Side-chain choices for a nanobody against a deaminase

This site on a CMP/dCMP-type deaminase domain-containing protein mixes nonpolar side chains with charged ones, spread over helices and strands. A binder must cover the greasy patches while compensating the polar groups it takes away from water.

Target sequence: MVGMHDDELTALAVSRALDNVADGGKPFACLIVRDGEVVVEAVNHVAQTGDPTAHAEIRAIRAAAEQGITDLTGYDVFVTAYPCPMCLGALYYAQPDRVVFAATREQEGEHYEDGNRLMTLATFYDEYAKPVEDRALPTEQGRVDDPTAPFREWTARHPS

Starting nanobody: QVQLQESGGGLVQAGGSLRLSCAASGRTFSIDYMGWYRQAPGKEREFVATIFSDVVTVYADSVKGRFTISRDNAKNTVYLQMNSLKPEDTAVYYCAAVTERSRGGIVLRRDLKAYWGQGTQVTVSS

Folding the sequences together gives this model.
Amino acid sequence: MVGMHDDELTALAVSRALDNVADGGKPFACLIVRDGEVVVEAVNHVAQTGDPTAHAEIRAIRAAAEQGITDLTGYDVFVTAYPCPMCLGALYYAQPDRVVFAATREQEGEHYEDGNRLMTLATFYDEYAKPVEDRALPTEQGRVDDPTAPFREWTARHPS
Amino acid sequence: QVQLQESGGGLVQAGGSLRLSCAASGRTFSIDYMGWYRQAPGKEREFVATIFSDVVTVYADSVKGRFTISRDNAKNTVYLQMNSLKPEDTAVYYCAAVTERSRGGIVLRRDLKAYWGQGTQVTVSS
């Protein structure tokens, strides 16, 4: 198969997102690509499944892992919109060579609202910069006698 | 199982126009998307234009504004309208098609099938 140009891959992601909208899904798609060839295509399934984490990027990374591709070194990722914080974090764990997105956050925001109560599209990266006590999601340290035990046990079983 | 036949090539003077057609035939398959590529003598095959849907098309920089890709789903045919032709457009033009995959799902590389036509010569004289 002939490797696709970046503009073709970007357009393909947009086309898949449009197909997903026609099927009742949210307007997001993700392609995992090697040498211009698509390895995995995924679309957002949040609306279809009710799973709030079923973003296109998450589903693509998981599908690649099911095929034995657990490290995306040597791969490029094409997405319809600049990744949300969850997906960007997942991409850092997957380690692709680059991420290419079609729509900026501003372009997306002109036409789409995500409905997220604790983290809006416009401000979701700003939320992460706040001190814990100032965030919209209350987060507290629980109490336990030996909170470090799991980490010590791991290290004991996996010495350097 | 899918055969692609290009037509509409030929010799044309610079500044002229040609319309290429590519008809898909064979076993009844749904075509997902189609595109045009070209290869000049001594050069690598290069991307020209791809149509993913009636509203999603993409063009190589060298042909933007001069070429228009379109399709007629009823005839399983893709077209390339080439205007303001230049000698640099001289090449064998190939049609490519990818068969339909499951919509809304996960698509794996091994499920993709691509088909190519035999090519049609376009020659643009000075």

The structures, and every judgment of whether binding rises, falls or holds steady, come from computation rather than measurement. Numbering is sequential along each chain, not by an antibody scheme. All substitutions are in the binder, and each variant is compared with the reference, the best design so far.

Problem: What follows from F to Y at position 52 together with V to Y at position 55, both in CDR2?

Solution: Predicted affinity is far lower. Binder F52 lies against target M4, E8, A11, L12 and S15, while V55 only grazes target L18. The variant has no reliable placement, and the two effects cannot be separated here.

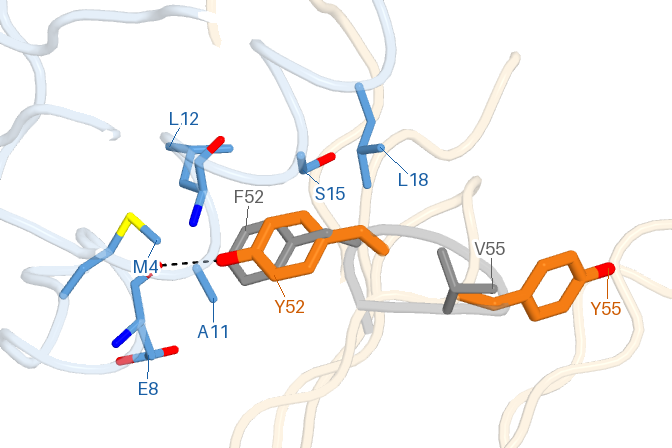
F to Y at 52 and V to Y at 55, with old side chains gray, new ones orange, and target M4, E8, A11, L12, S15 and L18 blue. Here and below, any dashes link polar atoms that lie close in one sampled model; the description keeps to bonds found in a majority of the models.

Problem: How does L to T at position 108, in CDR3, fare?

Solution: It ranks about the same and is not kept. Either side chain rests against target Q67, suggesting that this contact does not need leucine's larger nonpolar surface.

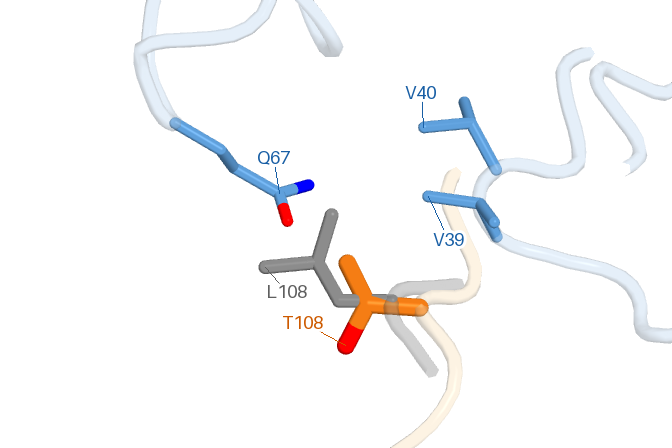
L to T at 108, with target V39, V40 and Q67.

Problem: What does Y to Q at position 33, in CDR1, do?

Solution: The variant scores far below the reference. Tyrosine covers target M4 and L12, and flexible, polar glutamine probably replaces its ring poorly, although the new contacts are uncertain.

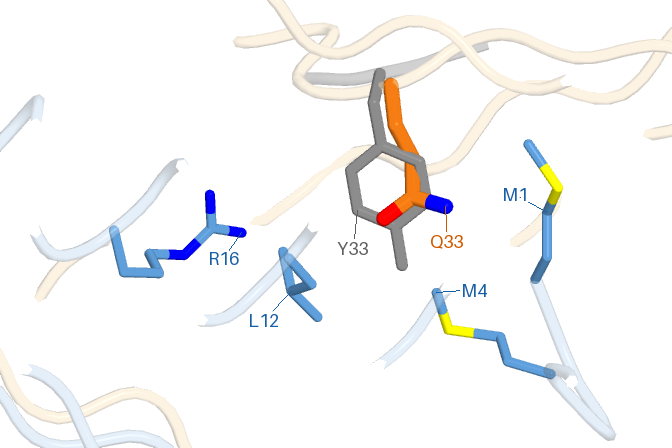
Y to Q at 33, with target M1, M4, L12 and R16.

Problem: What about V to K at position 58, in CDR2, with R to L at position 109, in CDR3?

Solution: The pair ranks far worse, with no dependable pose. Binder V58 touches target D7, E8 and A11, and R109 forms a salt bridge with target E37. Lysine may fit badly despite the nearby acids, but neither substitution is tested alone.

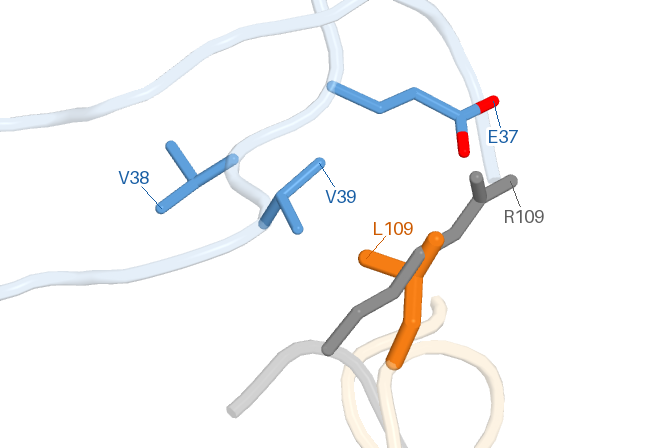
R to L at 109, overlaid on the reference pose, with target E37, V38 and V39.

Problem: How does V to I at position 58 compare?

Solution: It is expected to reduce affinity. The model cannot settle on a pose, but one extra methylene may crowd the space that valine occupies against target D7, E8 and A11.

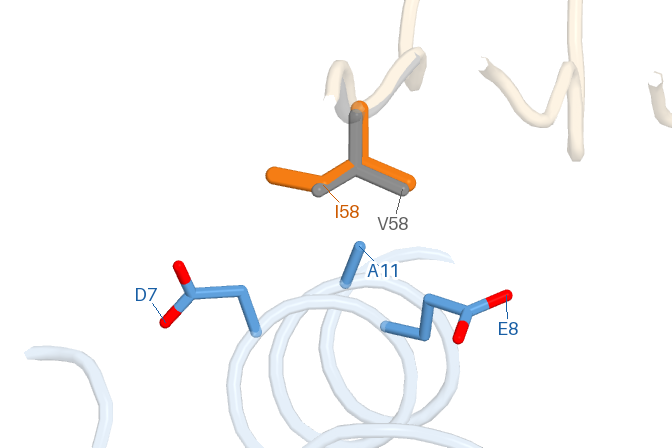
V to I at 58, with target D7, E8 and A11.

Problem: What happens when T to N at position 50 accompanies V to K at position 58, both in CDR2?

Solution: Predicted affinity is much lower, and the binding geometry is unresolved. Binder T50 hydrogen-bonds to target E8, which V58 also touches. Both variants carrying K58 do badly, which casts suspicion on lysine without isolating it.

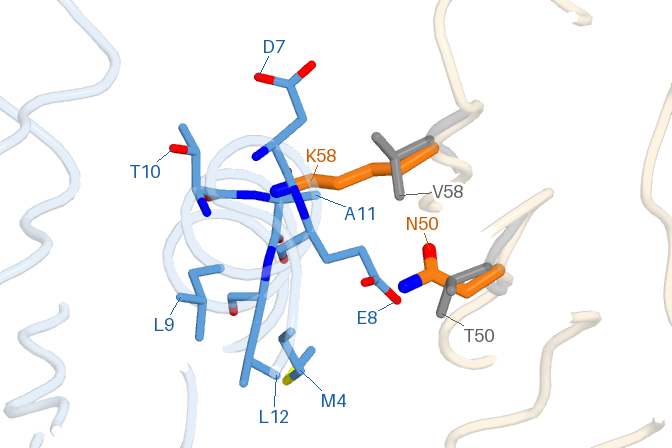
T to N at 50 and V to K at 58, overlaid on the reference pose, with target D7, E8 and A11.

Problem: What is the effect of F to L at position 52?

Solution: This variant ranks far worse and cannot be placed with confidence. Leucine is still nonpolar, so the target helix around A11, L12 and S15 seems to need the breadth of an aromatic ring.

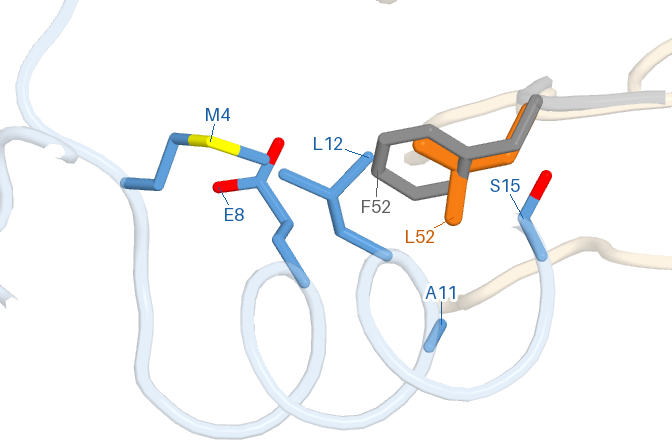
F to L at 52, with target M4, E8, A11, L12 and S15.

Problem: How does R to I at position 101, in CDR3, rank?

Solution: It scores below the reference. Arginine sits near the like charge of target R16 but pairs with target E41. Losing that salt bridge may outweigh the relief from repulsion, though no trustworthy pose confirms this.

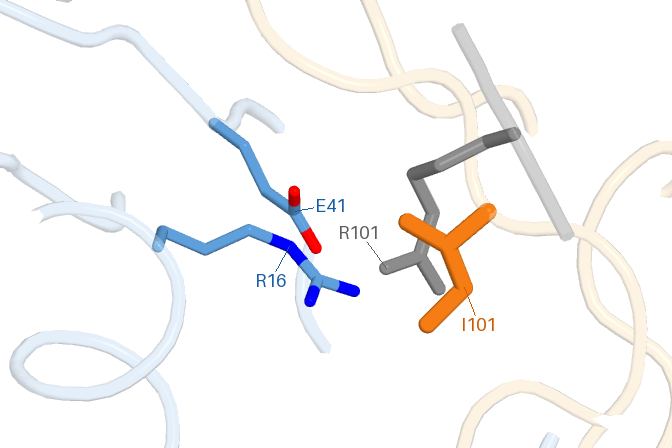
R to I at 101, with target R16 and E41.

Problem: What comes of R to Y at position 103, in CDR3?

Solution: Predicted affinity is lower. Arginine lies against target D19 and pairs with its charge. Where tyrosine would sit is unclear, but its inability to form that salt bridge is a plausible cause.

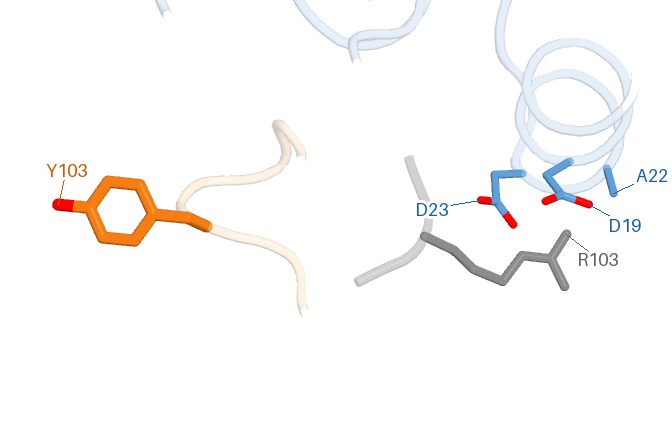
R to Y at 103, overlaid on the reference pose, with target D19, A22 and D23.

Problem: What does R to G at position 109 do?

Solution: It is expected to enhance affinity greatly, and the variant becomes the reference. The salt bridge to target E37 and the side-chain packing disappear, but the backbone hydrogen bond to target V39 survives. Elsewhere, the backbone of binder G104 gains a hydrogen bond to target R59, and binder R101 is no longer close to target R16. Glycine's flexibility may let CDR3 settle better along the target strand.

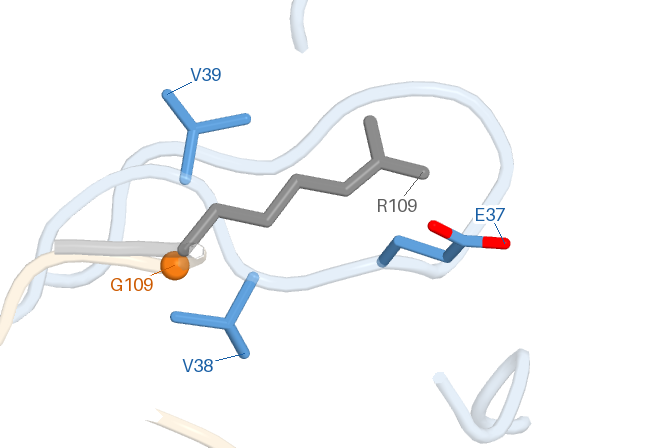
R to G at 109, with target E37, V38 and V39.

Problem: How do D to S at position 32, in CDR1, and T to K at position 50 fare together?

Solution: They score above the reference, and both are carried forward. Binder K50 forms a salt bridge with target E8, replacing threonine's hydrogen bond. Position 32 trades its salt bridge with target R16 for a hydrogen bond, while binder E100 now pairs with R16, though near the like charge of target E41. The new pairings apparently outweigh lost contacts, including binder Y37 with target E8 and binder V58 with target A11. Neither substitution can claim sole credit.

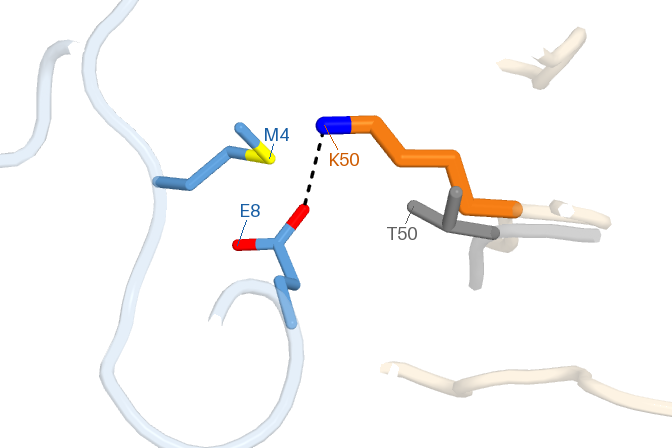
T to K at 50, with target M4 and E8.

Problem: What follows from S to I at position 32 with G to T at position 109?

Solution: Predicted affinity is far lower, and no credible pose emerges. Isoleucine cannot reproduce serine's hydrogen bond to target R16, and threonine may restrict the backbone beside target V39. Either could be responsible.

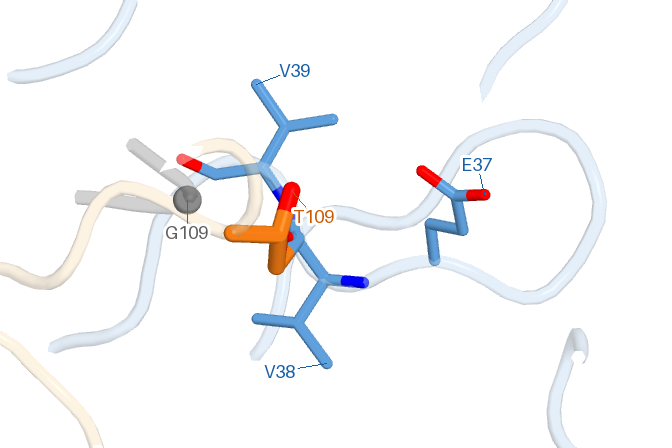
G to T at 109, with target E37, V38 and V39.

Problem: What about V to H at position 107, in CDR3?

Solution: It ranks far worse. Histidine keeps valine's packing and backbone hydrogen bond with target E41, adds another hydrogen bond to it, and touches target R16. These contacts do not explain the loss.

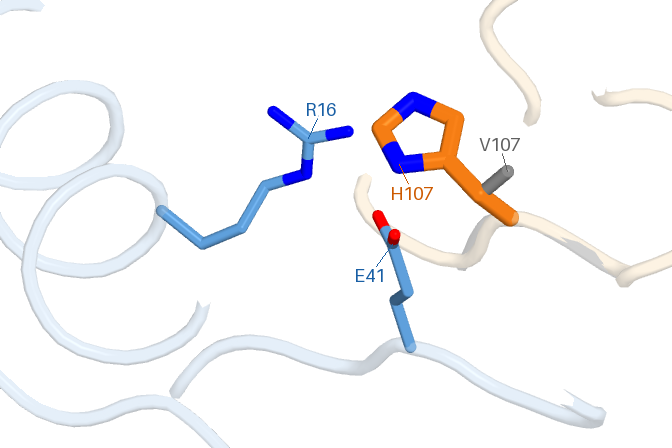
V to H at 107, with target R16 and E41.

Problem: How does L to I at position 112, in CDR3, compare?

Solution: Predicted affinity is higher, making this the new reference. Both isomers contact target V38, and binder V58 regains its contact with target A11. Isoleucine's branching may simply fit better.

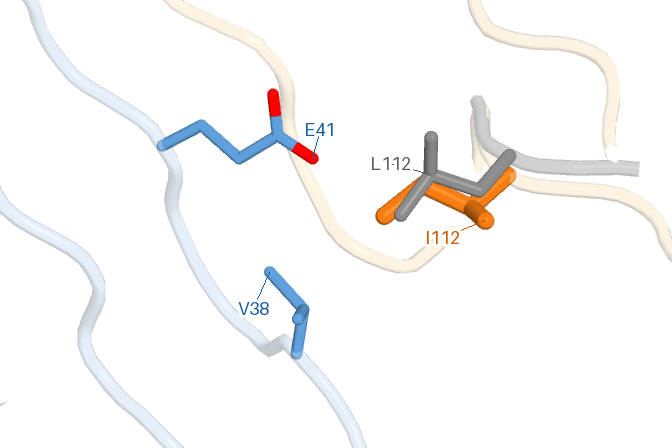
L to I at 112, with target V38 and E41.

Problem: What is the effect of V to Y at position 56, in CDR2?

Solution: It is expected to reduce affinity. Valine meets target A11 and S15, whereas tyrosine meets A11 and V14. The ring may be too bulky for valine's place on the helix.

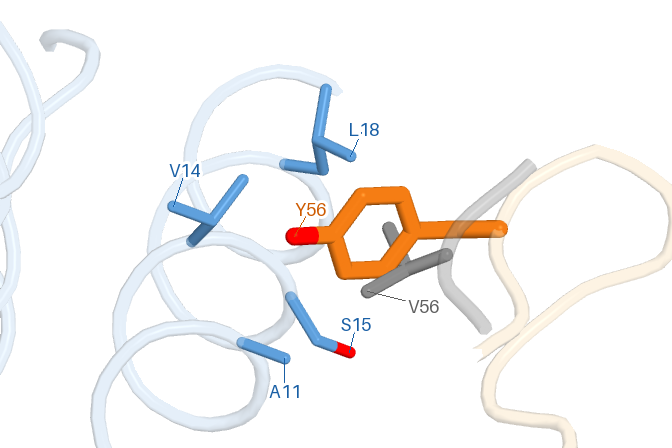
V to Y at 56, with target A11, V14, S15 and L18.

Problem: What does F to Y at position 52 do alone?

Solution: It scores about level with the reference, so F52 stays. The ring still covers target A11, L12 and S15 and gains a hydrogen bond to the backbone of target E8, while binder V58 loses target A11. This points to Y55 as the trouble in the first variant, although the reference has since changed.

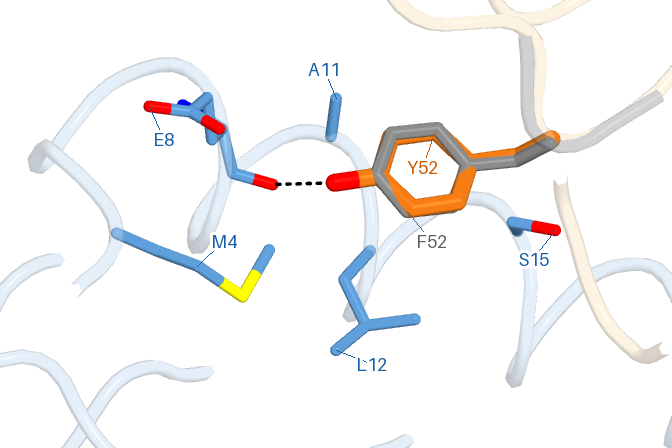
F to Y at 52, with target M4, E8, A11, L12 and S15.

The best design carries S32, K50, G109 and I112, ranks far better than the start, and has a confidently predicted interface.

Final sequence: QVQLQESGGGLVQAGGSLRLSCAASGRTFSISYMGWYRQAPGKEREFVAKIFSDVVTVYADSVKGRFTISRDNAKNTVYLQMNSLKPEDTAVYYCAAVTERSRGGIVLGRDIKAYWGQGTQVTVSS

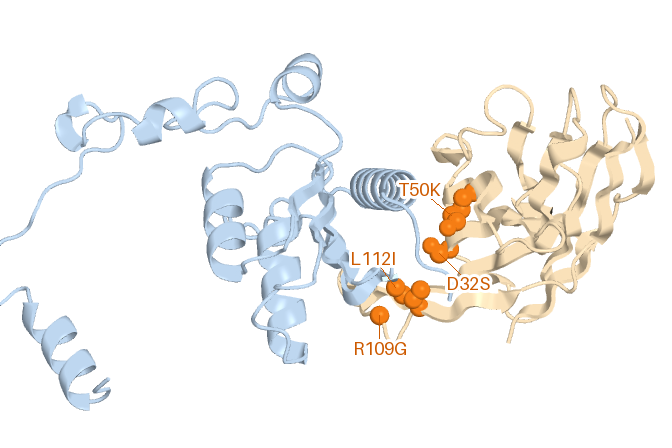
The final complex, with the target pale blue, the binder pale orange and side chains that differ from the start as orange spheres.

Against the target's first helix, the predictions favor aromatic rings at binder positions 33 and 52, compact valines at 56 and 58, and the combination of S32 and K50 facing target R16 and E8. Along the target strand, they favor backbone hydrogen bonds from binder G105, V107 and G109, with I112 against target V38. Arginines at 101 and 103 are preferred to the replacements tried, while threonine at 108 and tyrosine at 52 are tolerated. The predictions argue against removing either ring, adding bulk at 56 or 58, or placing histidine at 107.